# Nanobody mutations against a Bacillales transposase

The binder, a nanobody, covered a surface of a Bacillales transposase where β-strands lie beside a helix, mixing nonpolar side chains with polar and charged ones.

Target sequence, possibly one domain of the protein: MMKIVTFKKRSIPVYYPVDQSMSVERFNDKLRELEMNFDFRKKWKRIKSVEMVRDVAILQYNDGTKLYLEVS

Starting nanobody: EVQLVESGGGLVQPGGSLRLSCAASGFTFDDYVMSWVRQAPGKGLEWVAVIFLDPDKTDYVDSVKGRFTISRDNAKKSLYLQMNSLRAEDTAVYYCARITQFGVIDPRTGSDVRGQGTLVTVSS

Structure prediction before any mutation:
Amino acid sequence: MMKIVTFKKRSIPVYYPVDQSMSVERFNDKLRELEMNFDFRKKWKRIKSVEMVRDVAILQYNDGTKLYLEVS
Amino acid sequence: EVQLVESGGGLVQPGGSLRLSCAASGFTFDDYVMSWVRQAPGKGLEWVAVIFLDPDKTDYVDSVKGRFTISRDNAKKSLYLQMNSLRAEDTAVYYCARITQFGVIDPRTGSDVRGQGTLVTVSS
């Protein structure tokens, strides 16, 4: 499953399991918590996609590097 | 005035190909996620494909994967859908759609502008 999330005018795909449809909303809420975190905002500029696995967002760069973010 | 105008629809036999085009005007095309949706006779809207600002970032509904290719030309403010190996179930009015930039967006329902559509008929 896929939804589109926009943070700081950057829109990316967020993939989620069919049984975790609300996980993308929790990820979006986490992004709102990080709105004033400049270190995270720099990382966000290079993220191309996100995969949700339970309470963890796996943020993926183009080069295969991953950032893991707990969203609960 | 924001406008999306689709073209390229027509009658084609099963196994055939069509290329749909969408001309955009009245907004900064380069800044928007764009999509194709379709409506078969007597049915609701179905999301078909999406293309992000990075044109290599695309996604498709499972039923068209490997057969359809979405692309964009930002210089021409145009969106395209190459449709190959067409099947009778692909018969629909196809709409070009601009995706809103707020919140968590389901691509099936998250468009804020849609064109008038172009009819594709796949029939023997």
């Amino acid at each position: 499953m896929m939804k589109i999330v926009t943070f700081k005018k950057r829109s990316i795909p967020v993939y989620y399991p069919v049984d975790q449809s609300m996980s993308v909303e929790r990820f979006n809420d986490k992004l709102r918590e990080l709105e004033m975190n400049f270190d995270f905002r720099k990382k966000w500029k290079r993220i191309k996609s996100v995969e949700m696995v339970r309470d963890v967002a796996i943020l993926q760069y183009n080069d295969g590097t991953k950032l893991y973010l707990e969203v609960s | 005035e924001v406008q999306l105008v689709e073209s390229g629809g027509g009658l084609v036999q099963p196994g055939g190909s069509l290329r749909l085009s969408c001309a955009a005007s009245g907004f900064t095309f380069d800044d928007y996620v764009m999509s194709w949706v379709r409506q078969a006779p007597g049915k609701g809207l179905e999301w078909v494909a999406v293309i992000f600002l990075d044109p290599d970032k695309t996604d498709y509904v499972d039923s068209v994967k490997g057969r359809f290719t979405i692309s964009r030309d930002n210089a021409k403010k145009s969106l395209y859908l190459q449709m190959n190996s067409l099947r009778a179930e692909d018969t629909a009015v196809y709409y070009c759609a601009r995706i809103t930039q707020f919140g968590v967006i389901d691509p099936r329902t998250g468009s804020d502008v849609r064109g008038q559509g172009t009819l594709v008929t796949v029939s023997s």

All structures and outcomes came from computational prediction, with nothing measured in a laboratory. Numbering is sequential along each chain, not by an antibody scheme, and the starting nanobody was the initial running best.

## Isoleucine in place of Phe52

Isoleucine in place of Phe52, in the binder's CDR2 loop, made the modelled interaction much weaker. The ring had rested against target Ile4, Ser11, Ile12 and Pro13, and without it no reliable binding arrangement emerged. A shorter, branched side chain probably could not span this patch.

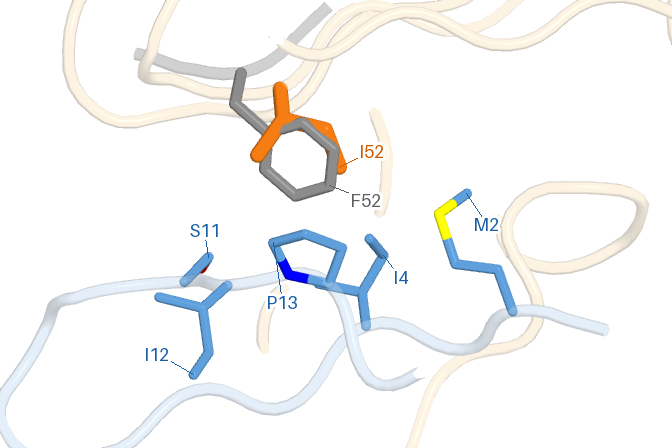
Isoleucine (orange) in place of Phe52 (gray), with target Met2, Ile4, Ser11, Ile12 and Pro13 in blue. The close-ups each come from a single predicted structure, whose polar contacts are dashed; a bond that most other predictions lack is treated as absent in the text.

## Phenylalanine in place of Val50, valine in place of Gly103

Phenylalanine in place of Val50 (CDR2) with valine in place of Gly103 (CDR3) was predicted to be highly damaging. Both original residues had grazed the target around Ile4, and the new design could not be placed with confidence. Crowding was plausible, but neither mutation could be blamed alone.

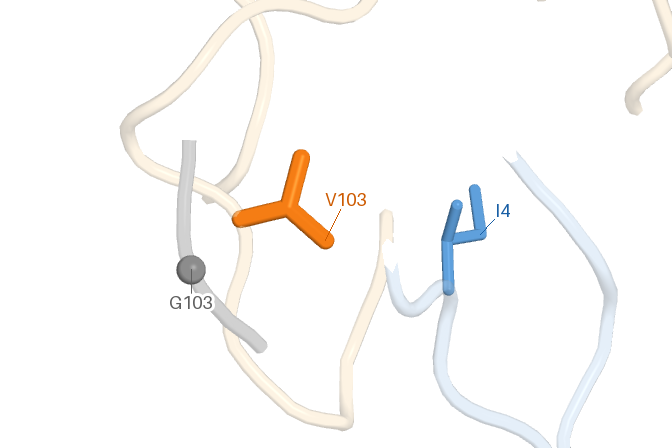
Valine in place of Gly103, overlaid on the earlier pose near target Ile4.

## Leucine in place of Ile105

With leucine in place of Ile105 in CDR3, the modelled interaction got weaker. Isoleucine had lain against target Ile4, their backbones joined by a hydrogen bond, whereas the leucine design docked uncertainly. Isoleucine's β-branching favors an extended backbone and may have supported that pairing.

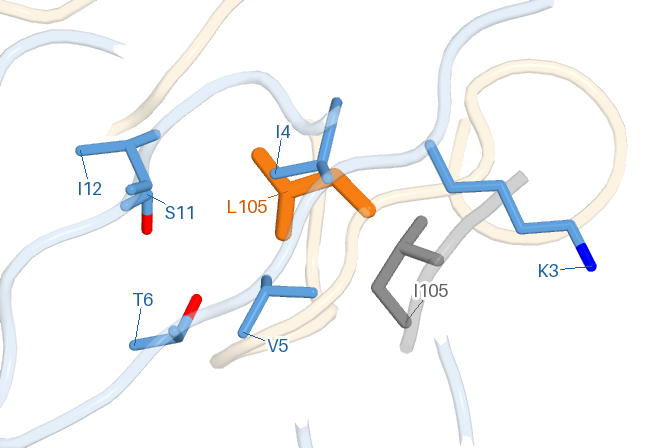
Leucine in place of Ile105, overlaid on the earlier pose near target Lys3, Ile4, Val5 and Thr6.

## Glutamate in place of Gln101

Glutamate in place of Gln101 in CDR3 was predicted to be damaging. Glutamine had only brushed target Thr6, and its negatively charged counterpart gave no dependable complex. So faint a contact did not explain the loss.

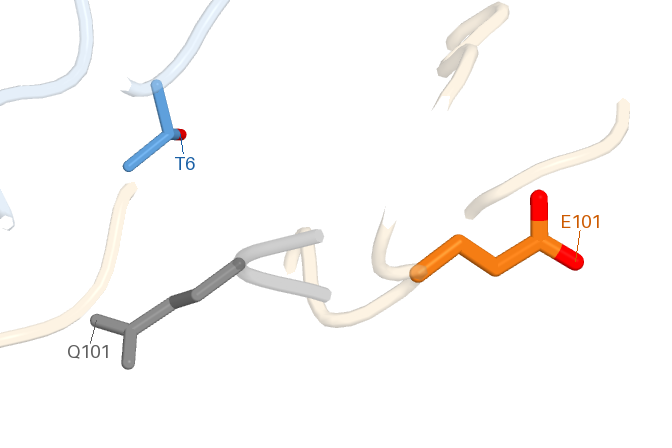
Glutamate in place of Gln101, overlaid on the earlier pose near target Thr6.

## Serine in place of Phe52

Serine in place of Phe52 left the modelled interaction far weaker. The binder's placement became uncertain, presumably because a small polar side chain could not replace the ring's cover over target Ile4, Ile12 and Pro13.

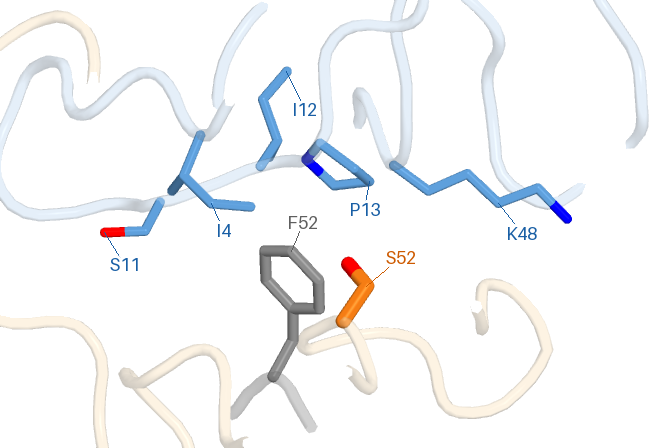
Serine in place of Phe52, with target Ile4, Ser11, Ile12, Pro13 and Lys48.

## Tryptophan in place of Phe52

The modelled interaction got weaker with tryptophan in place of Phe52. The loss was smaller than with isoleucine or serine, although docking was again unreliable. The larger ring system may have fitted poorly between target Ile4 and Pro13.

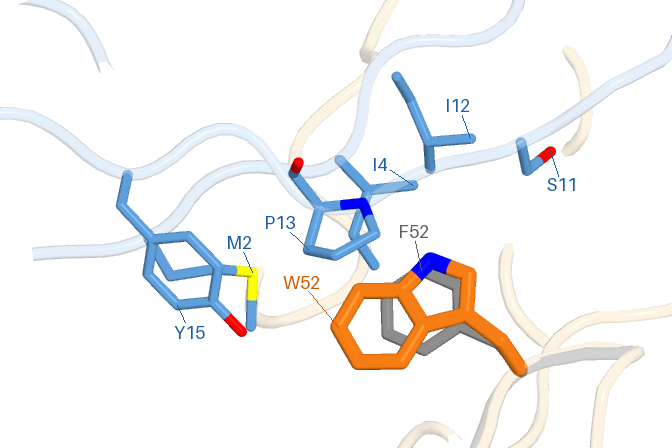
Tryptophan in place of Phe52, overlaid on the earlier pose near target Ile4, Ile12, Pro13 and Tyr15.

## Asparagine in place of Val104

Asparagine in place of Val104 in CDR3 was predicted to be severely damaging. Valine had nestled between target strand residues Lys3 and Val5 and helix residues Val24, Glu25 and Asn28. The new design found no settled position, perhaps because burying a polar amide there was costly.

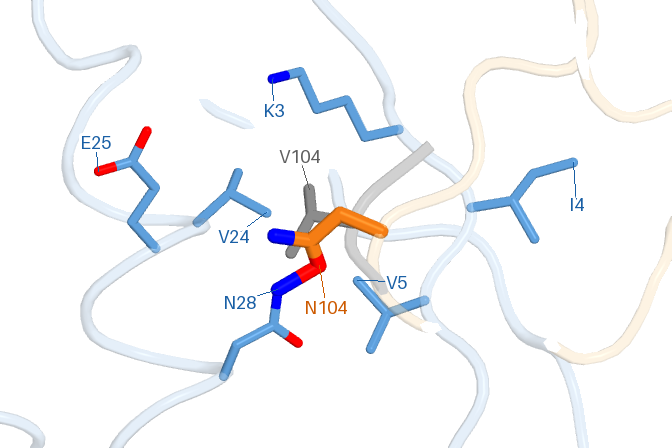
Asparagine in place of Val104, with target Lys3, Val5, Val24, Glu25 and Asn28.

## Isoleucine in place of Asp59

Isoleucine in place of Asp59 in CDR2 greatly weakened the modelled interaction. Aspartate had made only glancing contact with target Met2 and Tyr15, yet its replacement left the docking unresolved. The carboxylate may have mattered, but those contacts did not account for so large an effect.

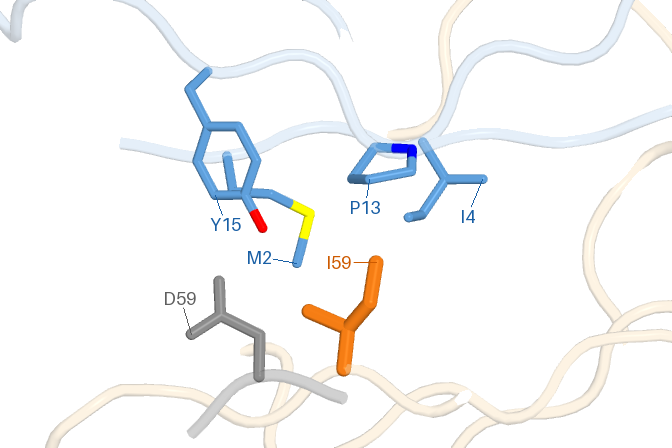
Isoleucine in place of Asp59, with target Met2, Ile4, Pro13 and Tyr15.

## Isoleucine in place of Lys57

Isoleucine in place of Lys57 in CDR2 made the modelled interaction stronger, and this design became the running best. Lysine had leaned on target Pro13, while isoleucine reached both Pro13 and Lys48. Nonpolar packing and less positive charge near target Lys48 probably outweighed the loss of that residue's salt bridge to binder Asp54.

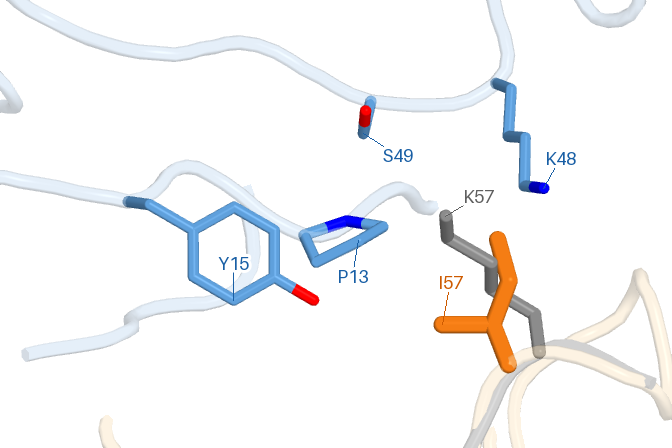
Isoleucine in place of Lys57, with target Pro13, Tyr15, Lys48 and Ser49.

## Glutamine in place of Leu53

Glutamine in place of Leu53 in CDR2 was predicted to be highly advantageous and joined Ile57 in the running best. Leucine had skimmed target Lys9, Arg10 and Ser11. Glutamine settled against Ser11 and hydrogen-bonded to its backbone and side chain, suggesting that an amide suited this polar stretch. Among other shifts, binder Asp54 gained a salt bridge with target Arg10, and binder Phe52 traded contact with target Met2 for Ser11.

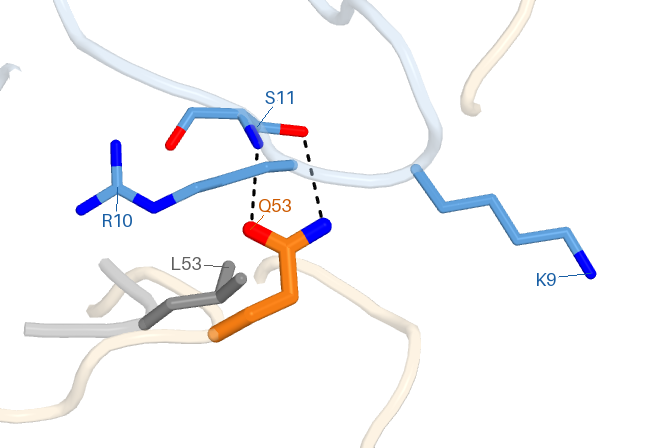
Glutamine in place of Leu53, with target Lys9, Arg10 and Ser11.

## Phenylalanine in place of Asp106

With phenylalanine in place of Asp106 in CDR3, the modelled interaction became much weaker. Aspartate had lightly touched target Lys3, and the new design yielded no trustworthy complex. Lost charge attraction or an altered loop shape was possible, though the contacts established neither.

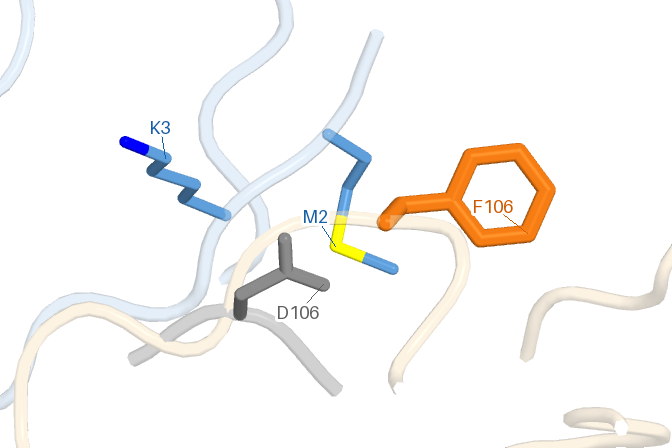
Phenylalanine in place of Asp106, overlaid on the earlier pose near target Met2 and Lys3.

## Proline in place of Thr100

Proline in place of Thr100 in CDR3 was predicted to be tolerated, with no clear gain, and was not carried forward. Neither residue consistently touched the target, although neighboring binder Ile99 gained contact with target Ile4. The loop apparently accommodated proline's restricted backbone.

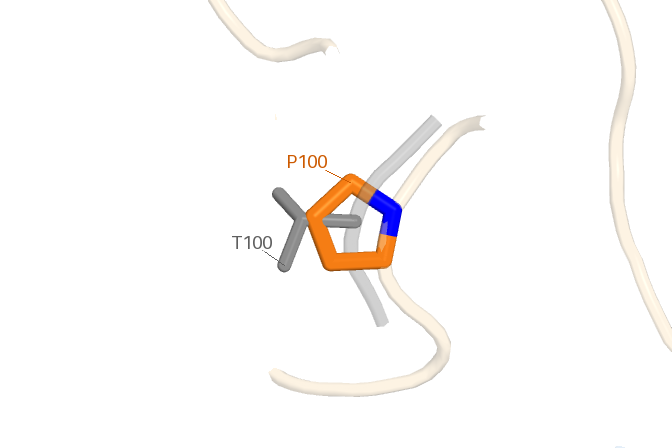
Proline in place of Thr100, with no target residue close enough to be drawn.

## Tyrosine in place of Asp56, aspartate in place of Val104

Tyrosine in place of Asp56 (CDR2) with aspartate in place of Val104 made the modelled interaction far weaker. Position 56 lost its faint contact with target Lys48, and position 104 left its seat between strand and helix, merely grazing target Lys3. The asparagine result suggested that polarity at 104 contributed, but these two mutations were not separated.

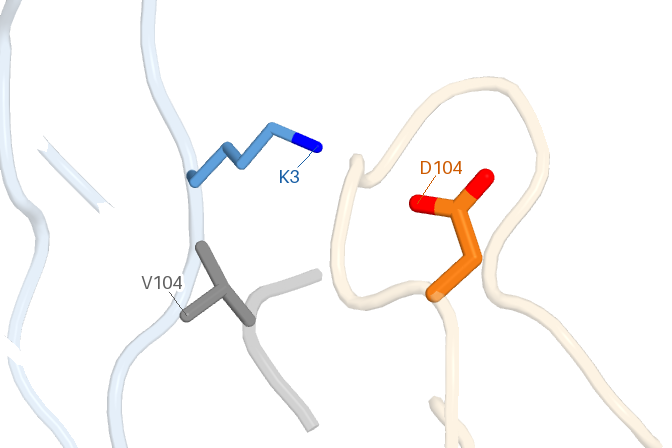
Aspartate in place of Val104 near target Lys3, with the earlier binder overlaid on the new pose.

## Serine in place of Gln53, threonine in place of Asp106

Serine in place of Gln53 with threonine in place of Asp106 was predicted to be very damaging. No reliable arrangement emerged. Serine may have been too short to reproduce glutamine's hydrogen bonds to target Ser11, and threonine removed a negative charge near target Lys3, so either could have contributed.

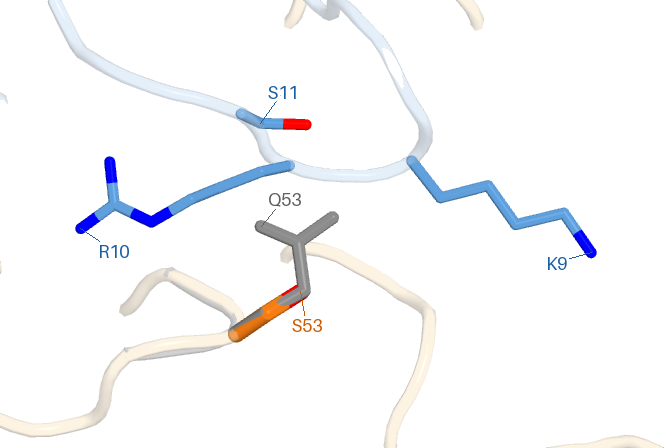
Serine in place of Gln53, overlaid on the earlier pose near target Lys9, Arg10 and Ser11.

## Isoleucine in place of Phe52, methionine in place of Val104

Combining isoleucine in place of Phe52 with methionine in place of Val104 sharply weakened the modelled interaction. Two closely packed positions changed at once, and the binder's placement became doubtful. Because the isoleucine mutation had been very damaging alone, methionine's effect remained unknown.

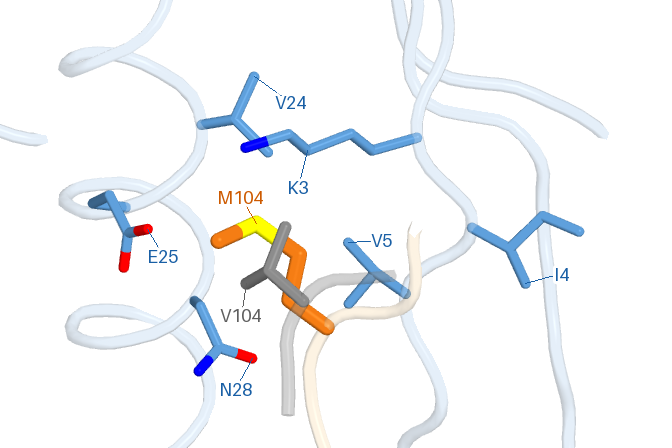
Methionine in place of Val104, with target Lys3, Val5, Val24, Glu25 and Asn28.

## Glycine in place of Phe102, arginine in place of Gly103

Glycine in place of Phe102 with arginine in place of Gly103 was predicted to be advantageous, and both entered the running best. These CDR3 positions had scarcely engaged the target, but now both backbones hydrogen-bonded to target Thr6. Arg103 also lay along target helix residues Asn28 and Arg32 and formed a salt bridge with target Glu35.

These gains apparently outweighed the like charge of Arg32 and some lost contacts: binder Gln53 gave up its packing and backbone hydrogen bond with target Ser11, and binder Val104 its packing against target Val5. Glycine's flexibility may have helped arginine reach the helix, but neither mutation was tested alone.

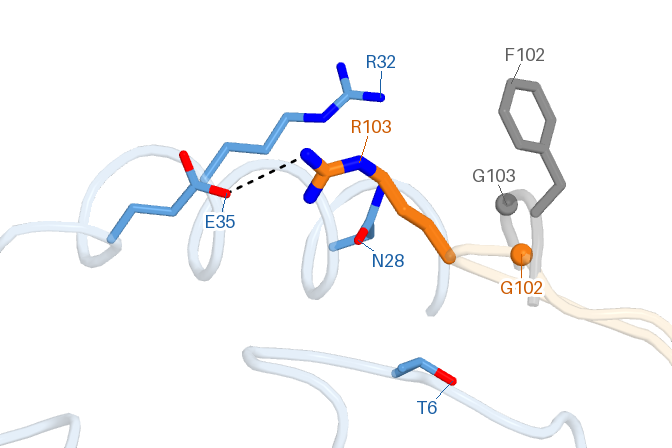
Glycine in place of Phe102 and arginine in place of Gly103, with target Thr6, Asn28, Arg32 and Glu35.

## Tryptophan in place of Ile57

Tryptophan in place of Ile57 made the modelled interaction much weaker. It kept contact with target Pro13 and Lys48 and added Tyr15 and Ser49. However, binder Trp47 and Asp59 lost their packing against target Met2 and Tyr15, respectively, and binder Asp54 lost its salt bridge to target Arg10. The bulky ring seemed to gain contacts at its neighbors' expense.

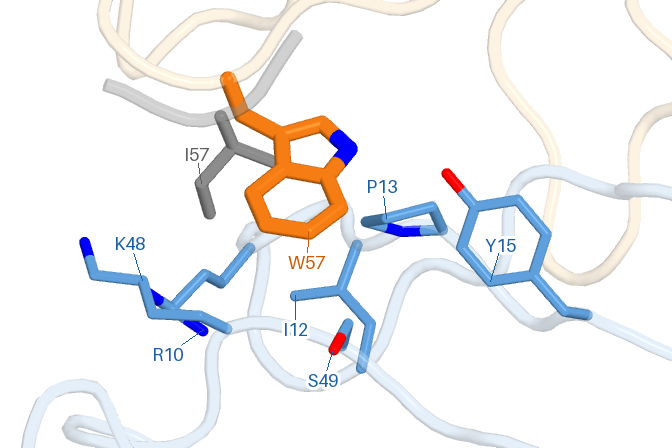
Tryptophan in place of Ile57, with target Arg10, Pro13, Tyr15, Lys48 and Ser49.

## Methionine in place of Phe52

Methionine in place of Phe52 left the modelled interaction about the same, so the running best kept phenylalanine. Methionine covered the same target residues, Ile4, Ser11, Ile12 and Pro13, and binder Gln53 regained its hydrogen bond to the Ser11 backbone. Nonpolar reach and fit therefore seemed more important here than aromaticity.

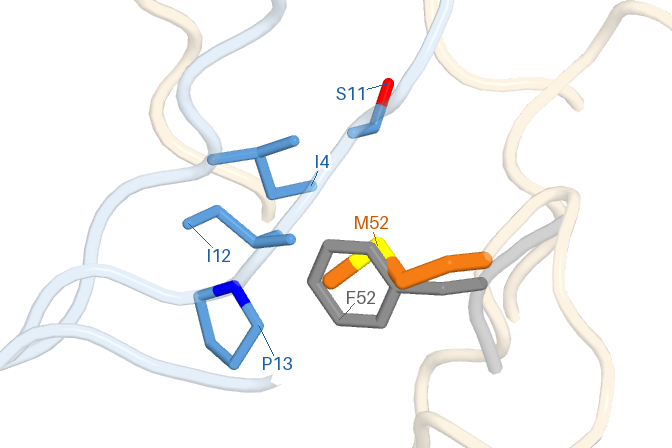
Methionine in place of Phe52, with target Ile4, Ser11, Ile12 and Pro13.

## The overall best design and what the target favored

The overall best design carried Gln53, Ile57, Gly102 and Arg103. Its interface was confidently predicted, and its modelled interaction was far stronger than that of the start.

Its sequence: EVQLVESGGGLVQPGGSLRLSCAASGFTFDDYVMSWVRQAPGKGLEWVAVIFQDPDITDYVDSVKGRFTISRDNAKKSLYLQMNSLRAEDTAVYYCARITQGRVIDPRTGSDVRGQGTLVTVSS

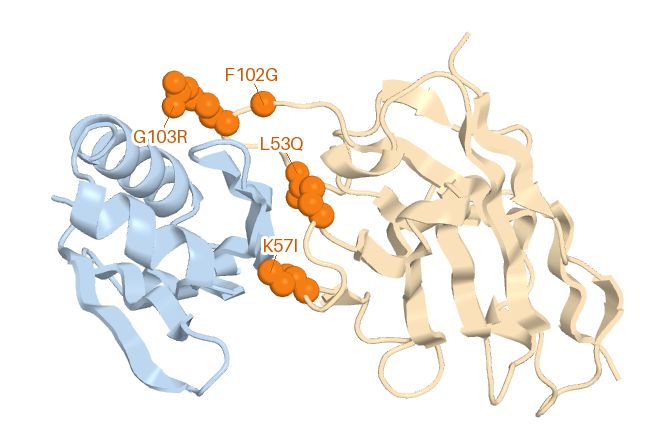
The whole complex, with the target pale blue, the binder pale orange and side chains that differ from the start as orange spheres.

The predictions favored a well-fitted nonpolar core: phenylalanine or methionine at binder position 52 over target Ile4 and Pro13, isoleucine at 57 beside Pro13, valine at 104 between strand and helix, and isoleucine at 105 pairing with the Ile4 backbone. Binder Trp47 and Pro107 covered target Met2 but were never varied.

Around that core, they favored glutamine at 53 for hydrogen bonding to target Ser11, and the Gly102–Arg103 pair for reaching target Thr6 and Glu35. They also favored retaining binder Gln101, Asp106 and Asp59, the last hydrogen-bonded to target Tyr15 in the best design, where binder Asp54 formed salt bridges with target Arg10 and Lys48.

They disfavored small, β-branched or oversized side chains at 52, tryptophan's bulk at 57, polarity at 104, leucine at 105, and nonpolar replacements for the aspartates at 59 and 106.